# Edge-strand pairing on exosporium protein C: mutations in a 63-residue minibinder

The target is exosporium protein C from Bacillales, possibly a single domain of it; the exosporium is the outermost layer of certain bacterial spores. The site poses a mixed chemical problem. Its strands present backbone groups that need hydrogen-bonding partners, while its side chains mix greasy leucine, valine and proline with polar asparagine, serine, threonine and a charged arginine. A binder has to satisfy both at once. All structures and outcomes here are computed, not measured at the bench.

Target sequence: MAIPFGVGTETTVLTLPVVTTQNLQPVKLDGFVQIQAVIPLGLLSYEYGVNLRIRRNGNLLLTETLRQGNSITLTLSFTQVSSIPISLVDNNSLLGTNTYTVTVEFFARSGAGVTITAQSRAINALTI

Starting binder sequence: DRAALEAARRARIRSLLPDADRIEAASPDGSLFFVYERVGDTRNLYEIYFDGDRLTKITLYVN

Modelled complex:
């Protein structure tokens, strides 16, 4: 799944409906999003940054940042794969259906050819 | 009644995931379902767990 570059541009990568039987029922969220960066030929150095955000019904619960870079001289493009873990307990759920969303924002790059994709990803929710 | 409980569980899944392609019973006791959904070029797999008529756990895998 391609993630377009843009400060403030969020791409939804996971959406999960969770049903609770009472207000403020705890929901334990666990999962991951695998991020692939492709670094083009000819860069003397590279950097990229992504934010992962988790929301319940649009309300922000968590922001995680992955920022990576190095000074390299490339004769070939290369691929870098990282996994961003998800682990939190939401104590503010509403009775009924709560929609959890995970978004990725590709907010930084130094090298216009750096591309980001979301690869394998999963989320599970346990109502407590 | 087991048949009534399975029907209620399947109805709950269809309400939550109206665009599901397939709903499969995945355990002998009927407490686990695999739900398959296509969204554009993406294929989603849900694992949905019940205790009675209550949904206790839901997992989504995307590849």
């Amino acid at each position: 799944m391609a993630i377009p570059f843009g400060v403030g541009t969020e791409t939804t990568v996971l959406t999960l409906p969770v049903v609770t039987t009472q207000n403020l029922q705890p929901v334990k969220l666990d999962g991951f999003v695998q991020i692939q960066a492709v670094i083009p030929l000819g860069l003397l150095s590279y950097e990229y940054g992504v934010n992962l955000r988790i929301r319940r019904n649009g309300n922000l619960l968590l922001t995680e940042t992955l920022r990576q870079g190095n000074s390299i001289t490339l004769t070939l493009s290369f691929t870098q794969v990282s996994s961003i873990p998800i682990s939190l307990v939401d104590n503010n759920s509403l009775l009924g259906t709560n929609t959890y969303t995970v978004t990725v924002e590709f907010f930084a790059r130094s090298g216009a050819g750096v591309t980001i994709t979301a690869q394998s990803r999963a989320i599970n929710a346990l109502t407590i | 009644d087991r048949a009534a409980l399975e029907a209620a569980r399947r109805a709950r899944i269809r309400s939550l995931l109206p665009d599901a392609d397939r709903i499969e019973a995945a355990s002998p006791d009927g407490s686990l379902f695999f739900v398959y959904e296509r969204v554009g070029d993406t294929r989603n797999l849900y694992e949905i767990y019940f205790d009675g008529d209550r949904l206790t756990k839901i997992t989504l895998y995307v590849n």

In the starting model, the binder's last strand, residues 54 to 62, runs antiparallel to target residues 121 to 127. Binder T56, I58, L60 and V62 form backbone hydrogen bonds with target T127, A125, I123 and R121. Helix 1 and the loop after it add contacts to one side. This design is the first reference; each round mutates the current reference.

## 1. Position 62

The mutation is V to T at position 62, near the end of the last strand. V62 packs against the target's L14 and R121 and pairs with R121 through its backbone.

Looking at this mutation, the predicted binding verdict is strongly unfavorable, and the reference stands. The model gives no dependable placement for T62, so its contacts cannot be read. A likely reason is that threonine puts a polar hydroxyl where valine offers a purely greasy surface to L14.

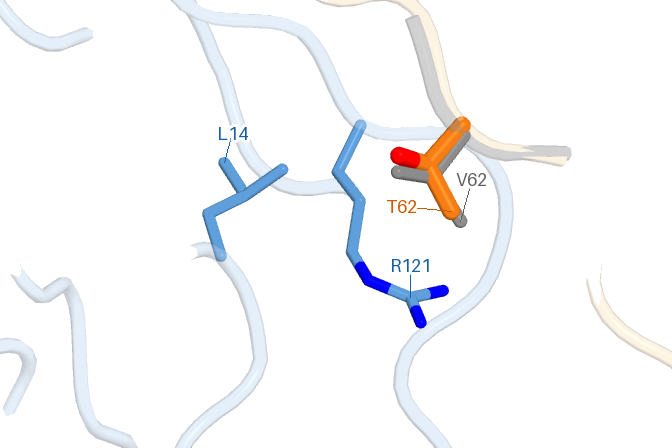
V to T at position 62, with the old side chain in gray, the new one in orange and the target's L14 and R121 in blue. Here and below, any dashes link polar atoms that lie close in one sampled model; the description keeps to bonds found in a majority of the models.

## 2. Positions 16, 59 and 62

Three mutations come together: L to V at position 16, T to I at position 59 and V to T at position 62. In the reference, helix residue L16 packs on target V19, T59 on target N124, and V62 on target L14 and R121.

The trio likely makes the binder a much looser one than the reference, which is kept. None of the three new residues is placed reliably. Round 1 tests the change at 62 alone with a similarly poor prediction, so it may account for much of this; the other two cannot be judged separately.

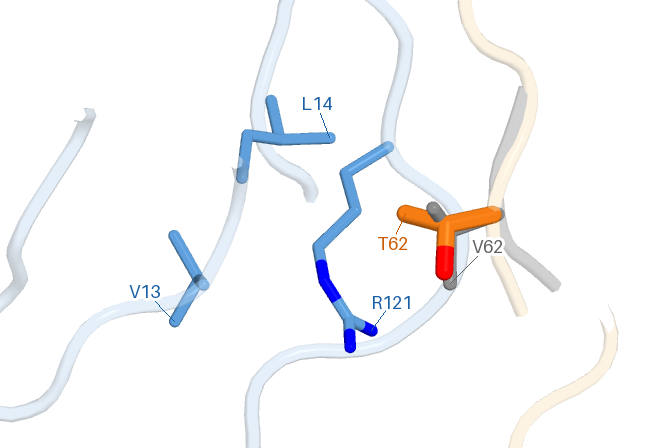
V to T at position 62, laid onto the earlier design's pose, near the target's V13, L14 and R121.

## 3. Position 60

The mutation is L to F at position 60, mid-strand. L60 packs on the target's L14 and shares a backbone hydrogen bond with I123.

With F60 in place, the binder is predicted to underperform the reference by a wide margin, and the reference is unchanged. No trustworthy arrangement of F60 emerges. Phenylalanine is just as greasy but larger and flat, so a poor fit beside L14 is the likelier problem.

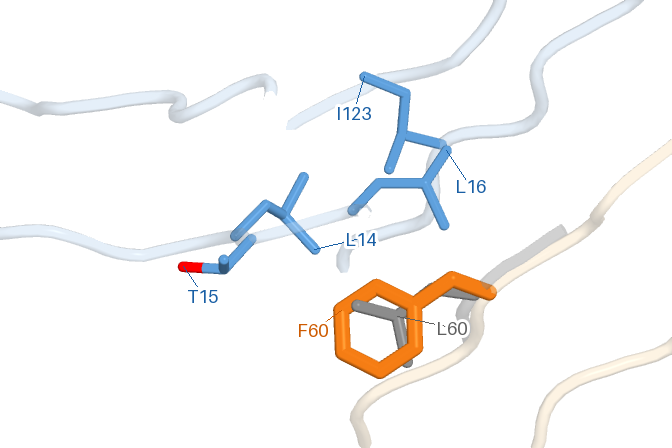
L to F at position 60, near the target's L14, T15, L16 and I123.

## 4. Positions 31, 57 and 58

This round combines S to F at position 31, K to M at position 57 and I to E at position 58. S31 sits in a loop without a steady target contact. K57 packs on target N124 and L126, and I58 packs on target L16 while its backbone pairs with A125.

Looking at the set, the predicted binding verdict is strongly unfavorable; the reference carries on. The new residues have no settled positions in the model. The charge that E58 brings toward greasy L16 is a plausible culprit, though the round does not isolate it.

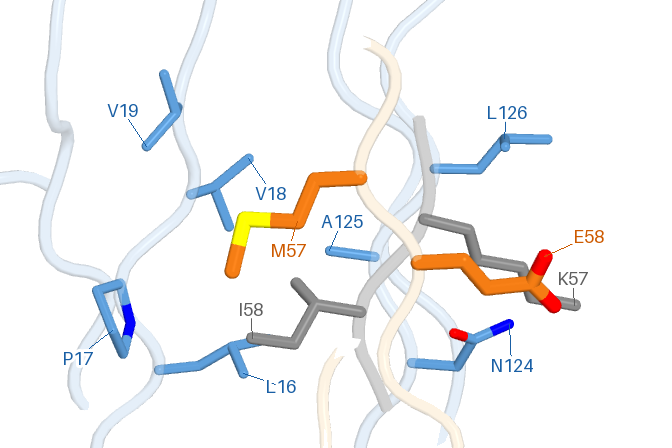
K to M at position 57 and I to E at position 58, near the target's L16, P17, V18, V19, N124, A125 and L126.

## 5. Positions 54, 55 and 62

The mutations are R to D at position 54, L to F at position 55 and V to P at position 62. R54 packs on target T21, L55 only grazes V19 and T127, and V62 packs on L14 and R121 with a backbone bond to R121.

Together they likely make the binder looser than the reference, which remains in use. F55 now packs on V19 and P62 still covers L14 and R121, but D54 has little contact with T21. The backbone bond at 62 is gone, as are L16's contact with V19, K57's with L126 and N63's hydrogen bond to S120. Proline lacks the backbone N–H that strand pairing commonly uses, which may contribute.

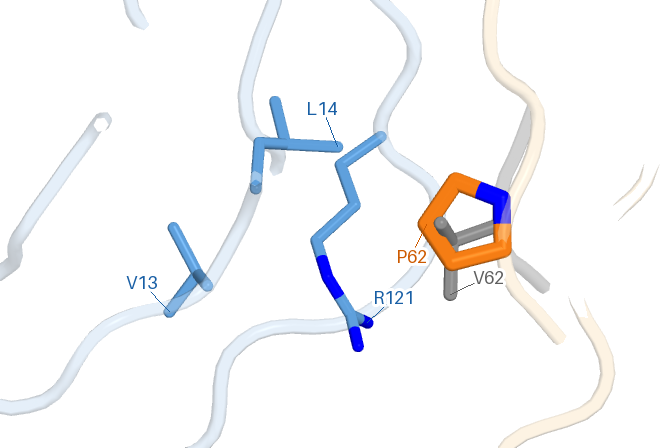
V to P at position 62, near the target's V13, L14 and R121.

## 6. Positions 58, 60 and 63

Here I becomes L at position 58, L becomes M at position 60 and N becomes Q at position 63. I58 packs on target L16, L60 packs on target L14, and both pair through their backbones; N63 hydrogen-bonds to S120.

With all three in place, the binder is predicted to underperform the reference substantially, so nothing is carried forward. The model cannot settle where these residues go. All three swaps are chemically mild, which suggests that side-chain shape matters here, but no single one can be blamed.

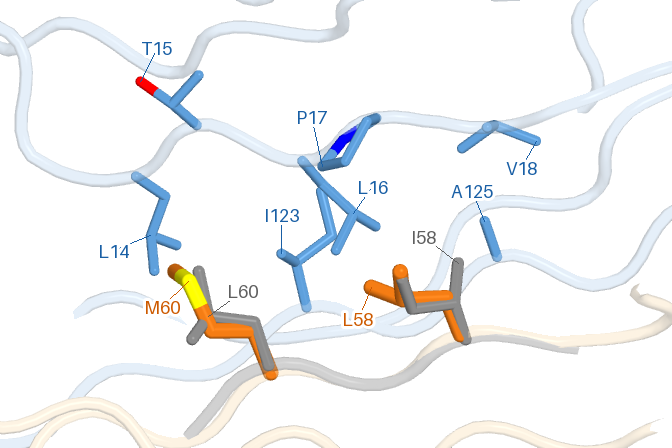
I to L at position 58 and L to M at position 60, laid onto the earlier design's pose, near the target's L14, T15, L16, P17, V18, I123 and A125.

## 7. Positions 17, 58 and 62

The round joins L to A at position 17, I to W at position 58 and V to N at position 62. Loop residue L17 lies at the margin of target P17, I58 packs on target L16, and V62 packs on target L14 and R121.

Looking at the trio, the predicted binding verdict is strongly unfavorable, and the reference holds. No new contact can be read with assurance. The trio shrinks one greasy residue, enlarges another and makes a third polar; any of these could disturb the fit.

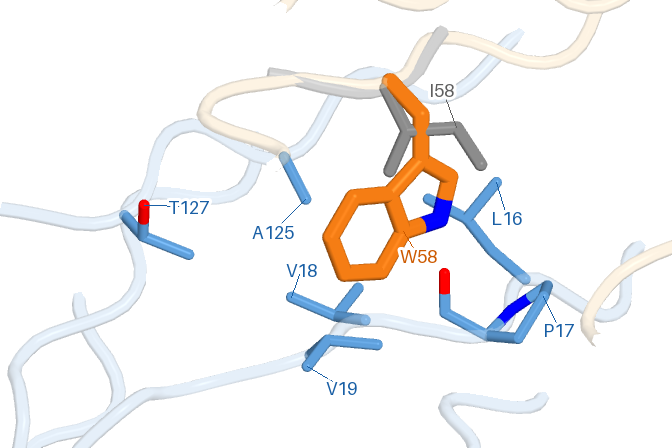
I to W at position 58, laid onto the earlier design's pose, near the target's L16, P17, V18, V19, A125 and T127.

## 8. Positions 16, 54 and 61

The mutations are L to W at position 16, R to N at position 54 and Y to F at position 61. L16 packs on target V19, R54 on target T21 and Y61 on target A122.

These changes likely make a far looser binder than the reference, which stays. The modelled interface is too uncertain to show what replaces the old contacts. Tryptophan's bulk at 16 and the shorter, uncharged side chain at 54 are both possible causes.

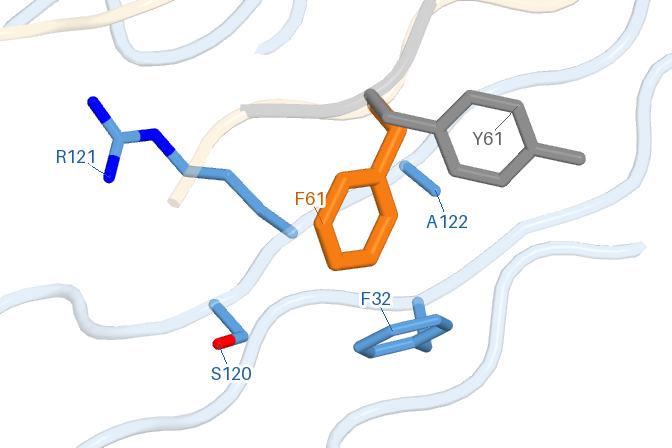
Y to F at position 61, near the target's F32, S120, R121 and A122.

## 9. Position 46

The mutation is Y to F at position 46, on strand 3. Y46 packs on the target's L16.

With F46 in place, the binder is predicted to match the reference, and the mutation is not carried forward. F46 keeps the contact with L16. The aromatic ring probably does the work, with the hydroxyl adding little.

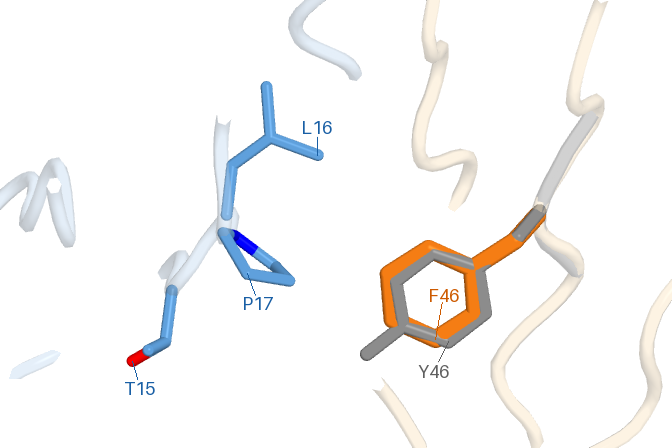
Y to F at position 46, near the target's T15, L16 and P17.

## 10. Positions 55, 60 and 61

L becomes I at position 55, L becomes Q at position 60 and Y becomes L at position 61. L55 has marginal contact with target V19 and T127, L60 packs on target L14, and Y61 packs on target A122.

Looking at the three, the predicted binding verdict is unfavorable; the reference does not move. Q60 keeps its packing and backbone pairing, and its side chain gains a hydrogen bond to the backbone of T15. L61 still covers A122, but I55 no longer reaches V19, V62 leaves L14 and N63 loses S120. Placing a polar side chain against L14 may cost more than the new bond returns.

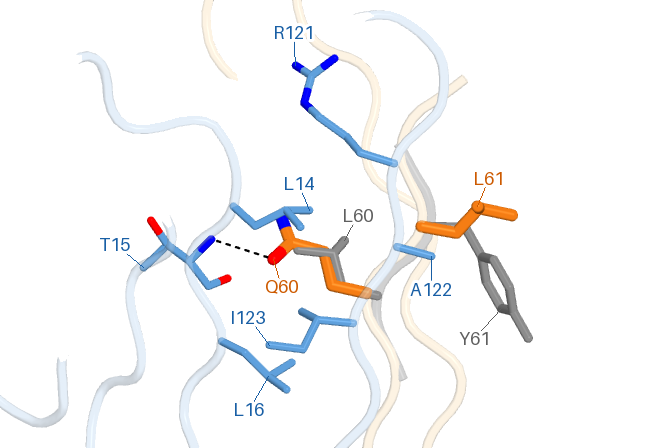
L to Q at position 60 and Y to L at position 61, near the target's L14, T15, L16, R121, A122 and I123.

## 11. Positions 57, 60 and 63

The mutations are K to R at position 57, L to M at position 60 and N to T at position 63. K57 packs on target N124 and L126, L60 on target L14, and N63 hydrogen-bonds to S120.

The combination likely makes the binder looser than the reference, which is retained. R57 hydrogen-bonds to N124 but leaves L126; M60 reaches both L14 and T15. I58 gains P17, while R54 loses T21 and V62 loses L14. T63 has only slight contact with S120, perhaps because threonine lacks asparagine's amide.

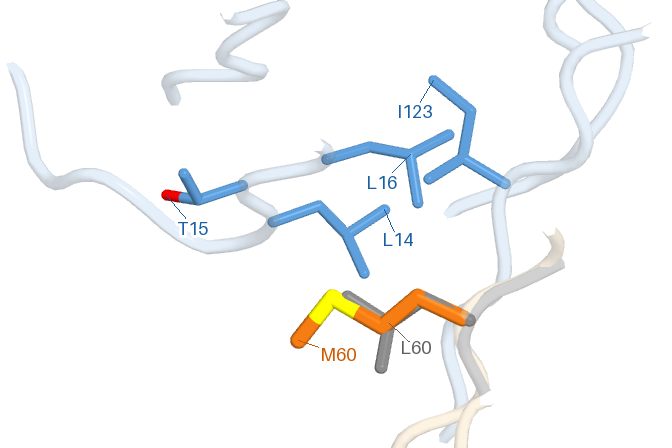
L to M at position 60, near the target's L14, T15, L16 and I123.

## 12. Position 55

The mutation is L to E at position 55, beside the pairing residues. L55 makes only light contact with the target's V19 and T127.

With E55 in place, the binder is predicted to outperform the reference, and E55 joins the new reference. E55 touches the same two residues just as lightly, and L16 even loses its packing on V19. The contacts do not explain the gain.

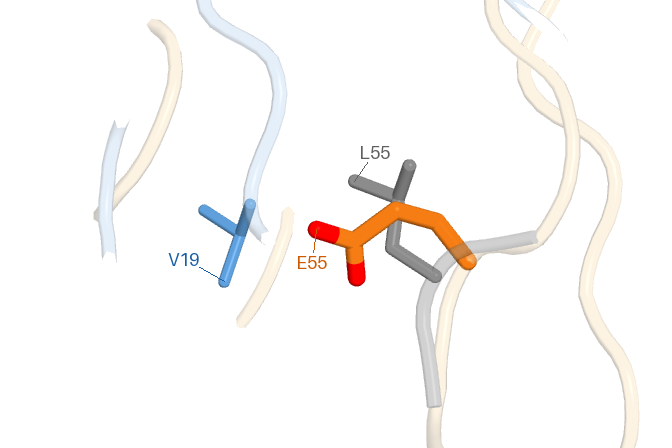
L to E at position 55, near the target's V19.

## 13. Positions 17, 55 and 61

Three aromatic changes are made: L to F at position 17, E to F at position 55 and Y to F at position 61. L17 grazes target P17, E55 grazes V19 and T127, and Y61 packs on A122.

Looking at the trio, the predicted binding verdict is unfavorable, so E55 and the rest of the reference remain. F17 packs on P17, F55 packs on V19 with a hydrogen bond from its backbone to T127, and F61 keeps A122. L16 regains V19, but K57 loses L126. Contacts mostly increase, so they do not account for the result.

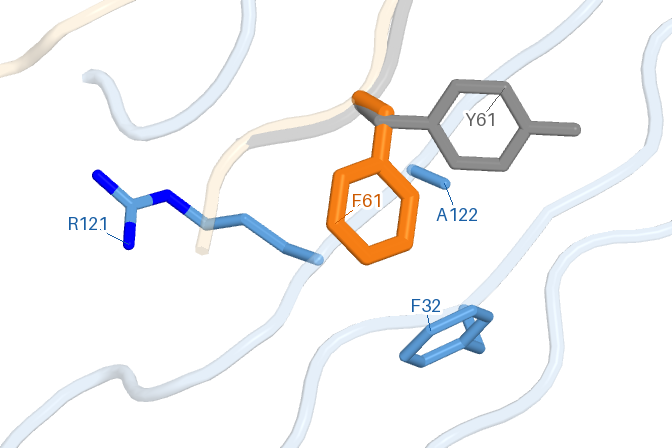
Y to F at position 61, near the target's F32, R121 and A122.

## 14. Positions 42, 54 and 60

The mutations are T to R at position 42, R to M at position 54 and L to Y at position 60. T42, on strand 3, lies at the fringe of target R121; R54 has slight contact with V19 and T21; L60 packs on L14 and pairs with I123.

The set likely makes a much looser binder than the reference, which is unchanged. M54 and Y60 keep the contacts of the residues they replace. R42 sits near target R121, and repulsion between the two positive charges is a likely contributor.

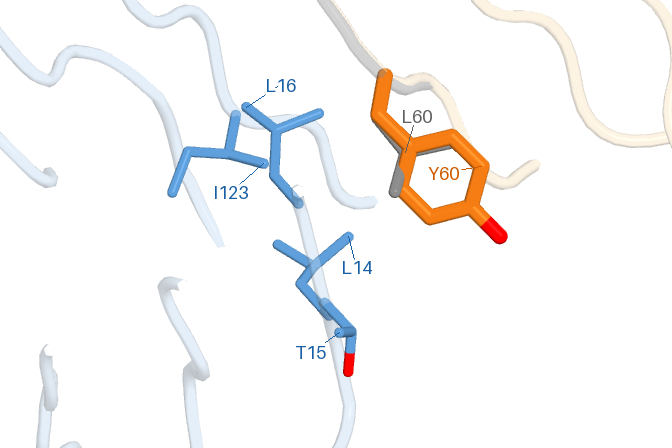
L to Y at position 60, near the target's L14, T15, L16 and I123.

## 15. Position 51

The mutation is D to E at position 51, on strand 3. D51 has no steady contact with the target.

With E51 in place, the binder is predicted to match the reference, and D51 is kept. E51 does not settle against the target either, although L17 now packs on P17. Both residues are negatively charged, so little change is unsurprising.

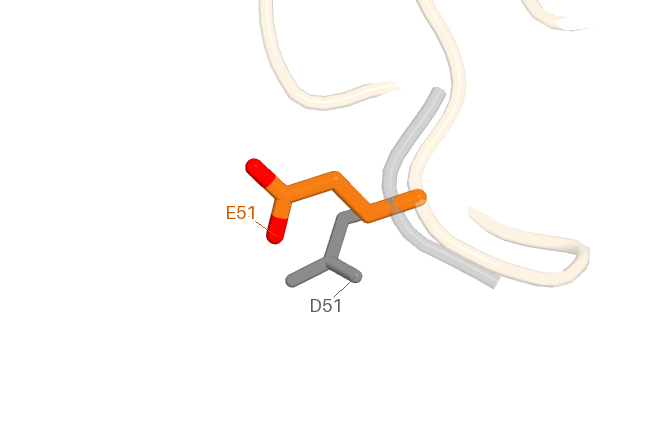
D to E at position 51, with no target residue close enough to be drawn.

## 16. Positions 56, 57 and 59

T becomes V at position 56, K becomes M at position 57 and T becomes S at position 59. T56 bonds to target T127 through its backbone, K57 packs on N124 and L126, and T59 both packs on and hydrogen-bonds to N124.

Looking at the three, the predicted binding verdict is favorable, and all three enter the new reference. V56 keeps its backbone bonds, M57 keeps N124 but not L126, and S59 packs on N124 without the hydrogen bond. Contacts shrink slightly, so they do not explain the gain, and credit cannot be divided.

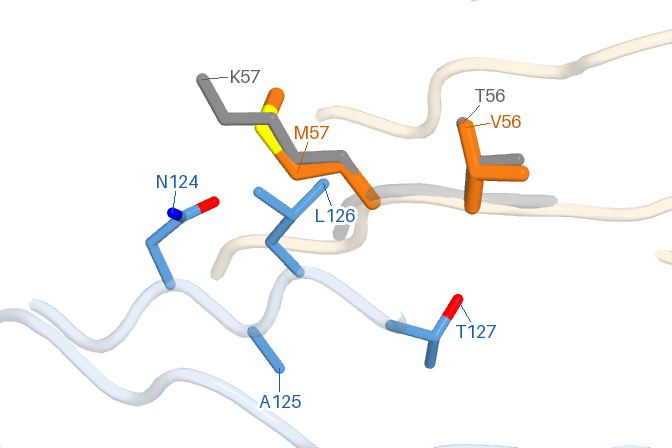
T to V at position 56 and K to M at position 57, near the target's N124, A125, L126 and T127.

## 17. Positions 24, 38 and 55

The mutations are E to R at position 24, R to E at position 38 and E to M at position 55. E24 and R38, on strands 1 and 2, have no steady target contact; E55 lightly touches V19 and T127.

Together they likely make the binder tighter than the reference, and all three are carried forward. R24 and E38 remain clear of the target, while M55 packs on V19. L16 also packs on V19, L17 on P17, and R54's side chain hydrogen-bonds to the backbone of T127. Methionine's greasy side chain suits V19, though the round does not isolate its share.

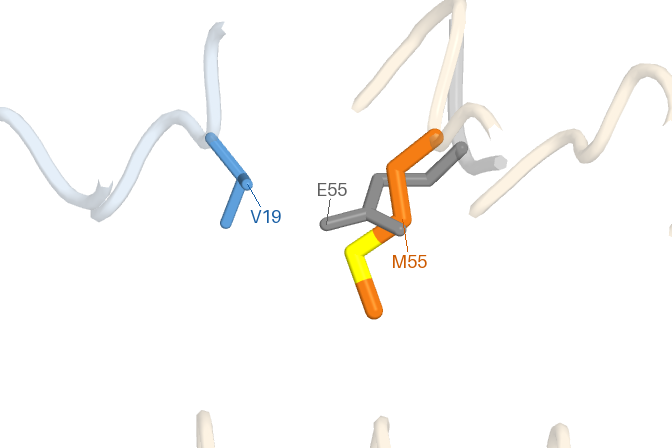
E to M at position 55, near the target's V19.

## 18. Positions 16, 54 and 59

The mutations are L to M at position 16, R to E at position 54 and S to T at position 59. L16 packs on target P17 and V19, R54 hydrogen-bonds to T127, and S59 packs on N124.

With these in place, the binder is predicted to underperform the reference, which stands. M16 keeps only P17, E54 packs on T21 instead of bonding to T127, and T59 adds a hydrogen bond to N124. L17 loses P17 and I58 loses V18. The lost arginine bond may outweigh the gain at 59.

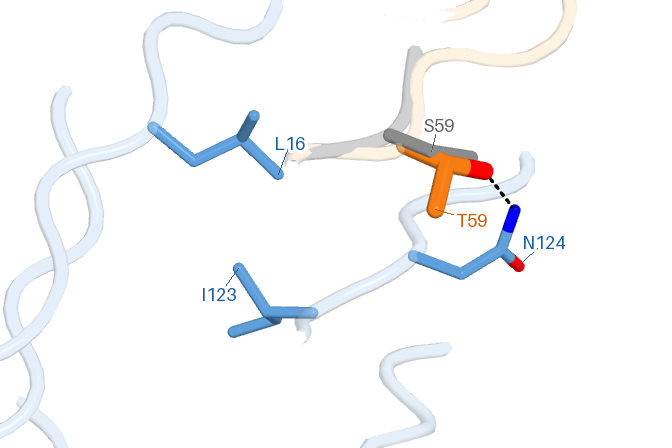
S to T at position 59, near the target's L16, I123 and N124.

## The final design

The best design overall is the reference set in round 17. It differs from the start by R24, E38, M55, V56, M57 and S59, and is predicted to bind far better.

Final binder sequence: DRAALEAARRARIRSLLPDADRIRAASPDGSLFFVYEEVGDTRNLYEIYFDGDRMVMISLYVN

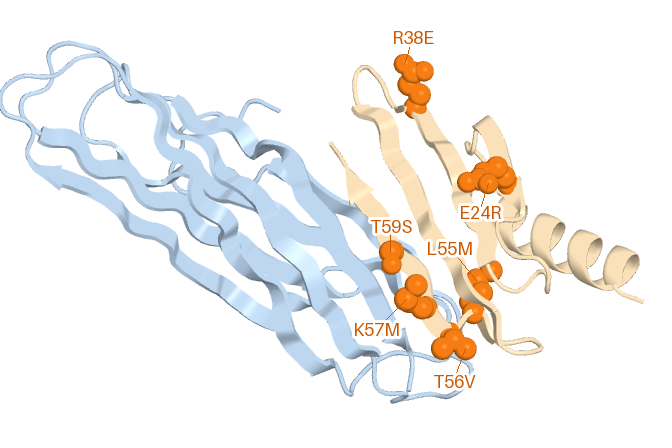
The whole final complex, with the target in pale blue, the binder in pale orange and the side chains that differ from the start as orange spheres.

## What this target wants from a binder

The predictions favor a strand that pairs with target residues 121 to 127, with binder positions 56, 58, 60 and 62 supplying the backbone bonds. At 60, leucine suits L14: phenylalanine alone is predicted to be much worse, and methionine, glutamine and tyrosine appear only in losing combinations. At 62, valine is favored; threonine alone fares badly, while proline and asparagine fail in company. Isoleucine at 58 has no successful replacement, but glutamate, leucine and tryptophan were never tested alone.

Around this core, leucine at 16 and 17 serves P17 and V19, and an aromatic at 46 covers L16 with or without a hydroxyl. Arginine at 54 can bond to T127, and every round that replaces it is predicted to lose, always alongside other changes. Asparagine at 63 reaches S120, and tyrosine at 61 covers A122; their substitutes also appear only in losing groups.

Position 55 is more adjustable. Glutamate alone improves on leucine, and methionine follows in a further winning group, whereas phenylalanine and isoleucine occur in losing ones. Valine at 56, methionine at 57 and serine at 59 are favored as a set, without proof that each helps.

The predictions advise against polar threonine at 62 and bulky phenylalanine at 60. More tentatively, they caution against charge at 58, proline within the pairing strand and added positive charge near target R121. They also show that more contacts do not guarantee a better predicted binder.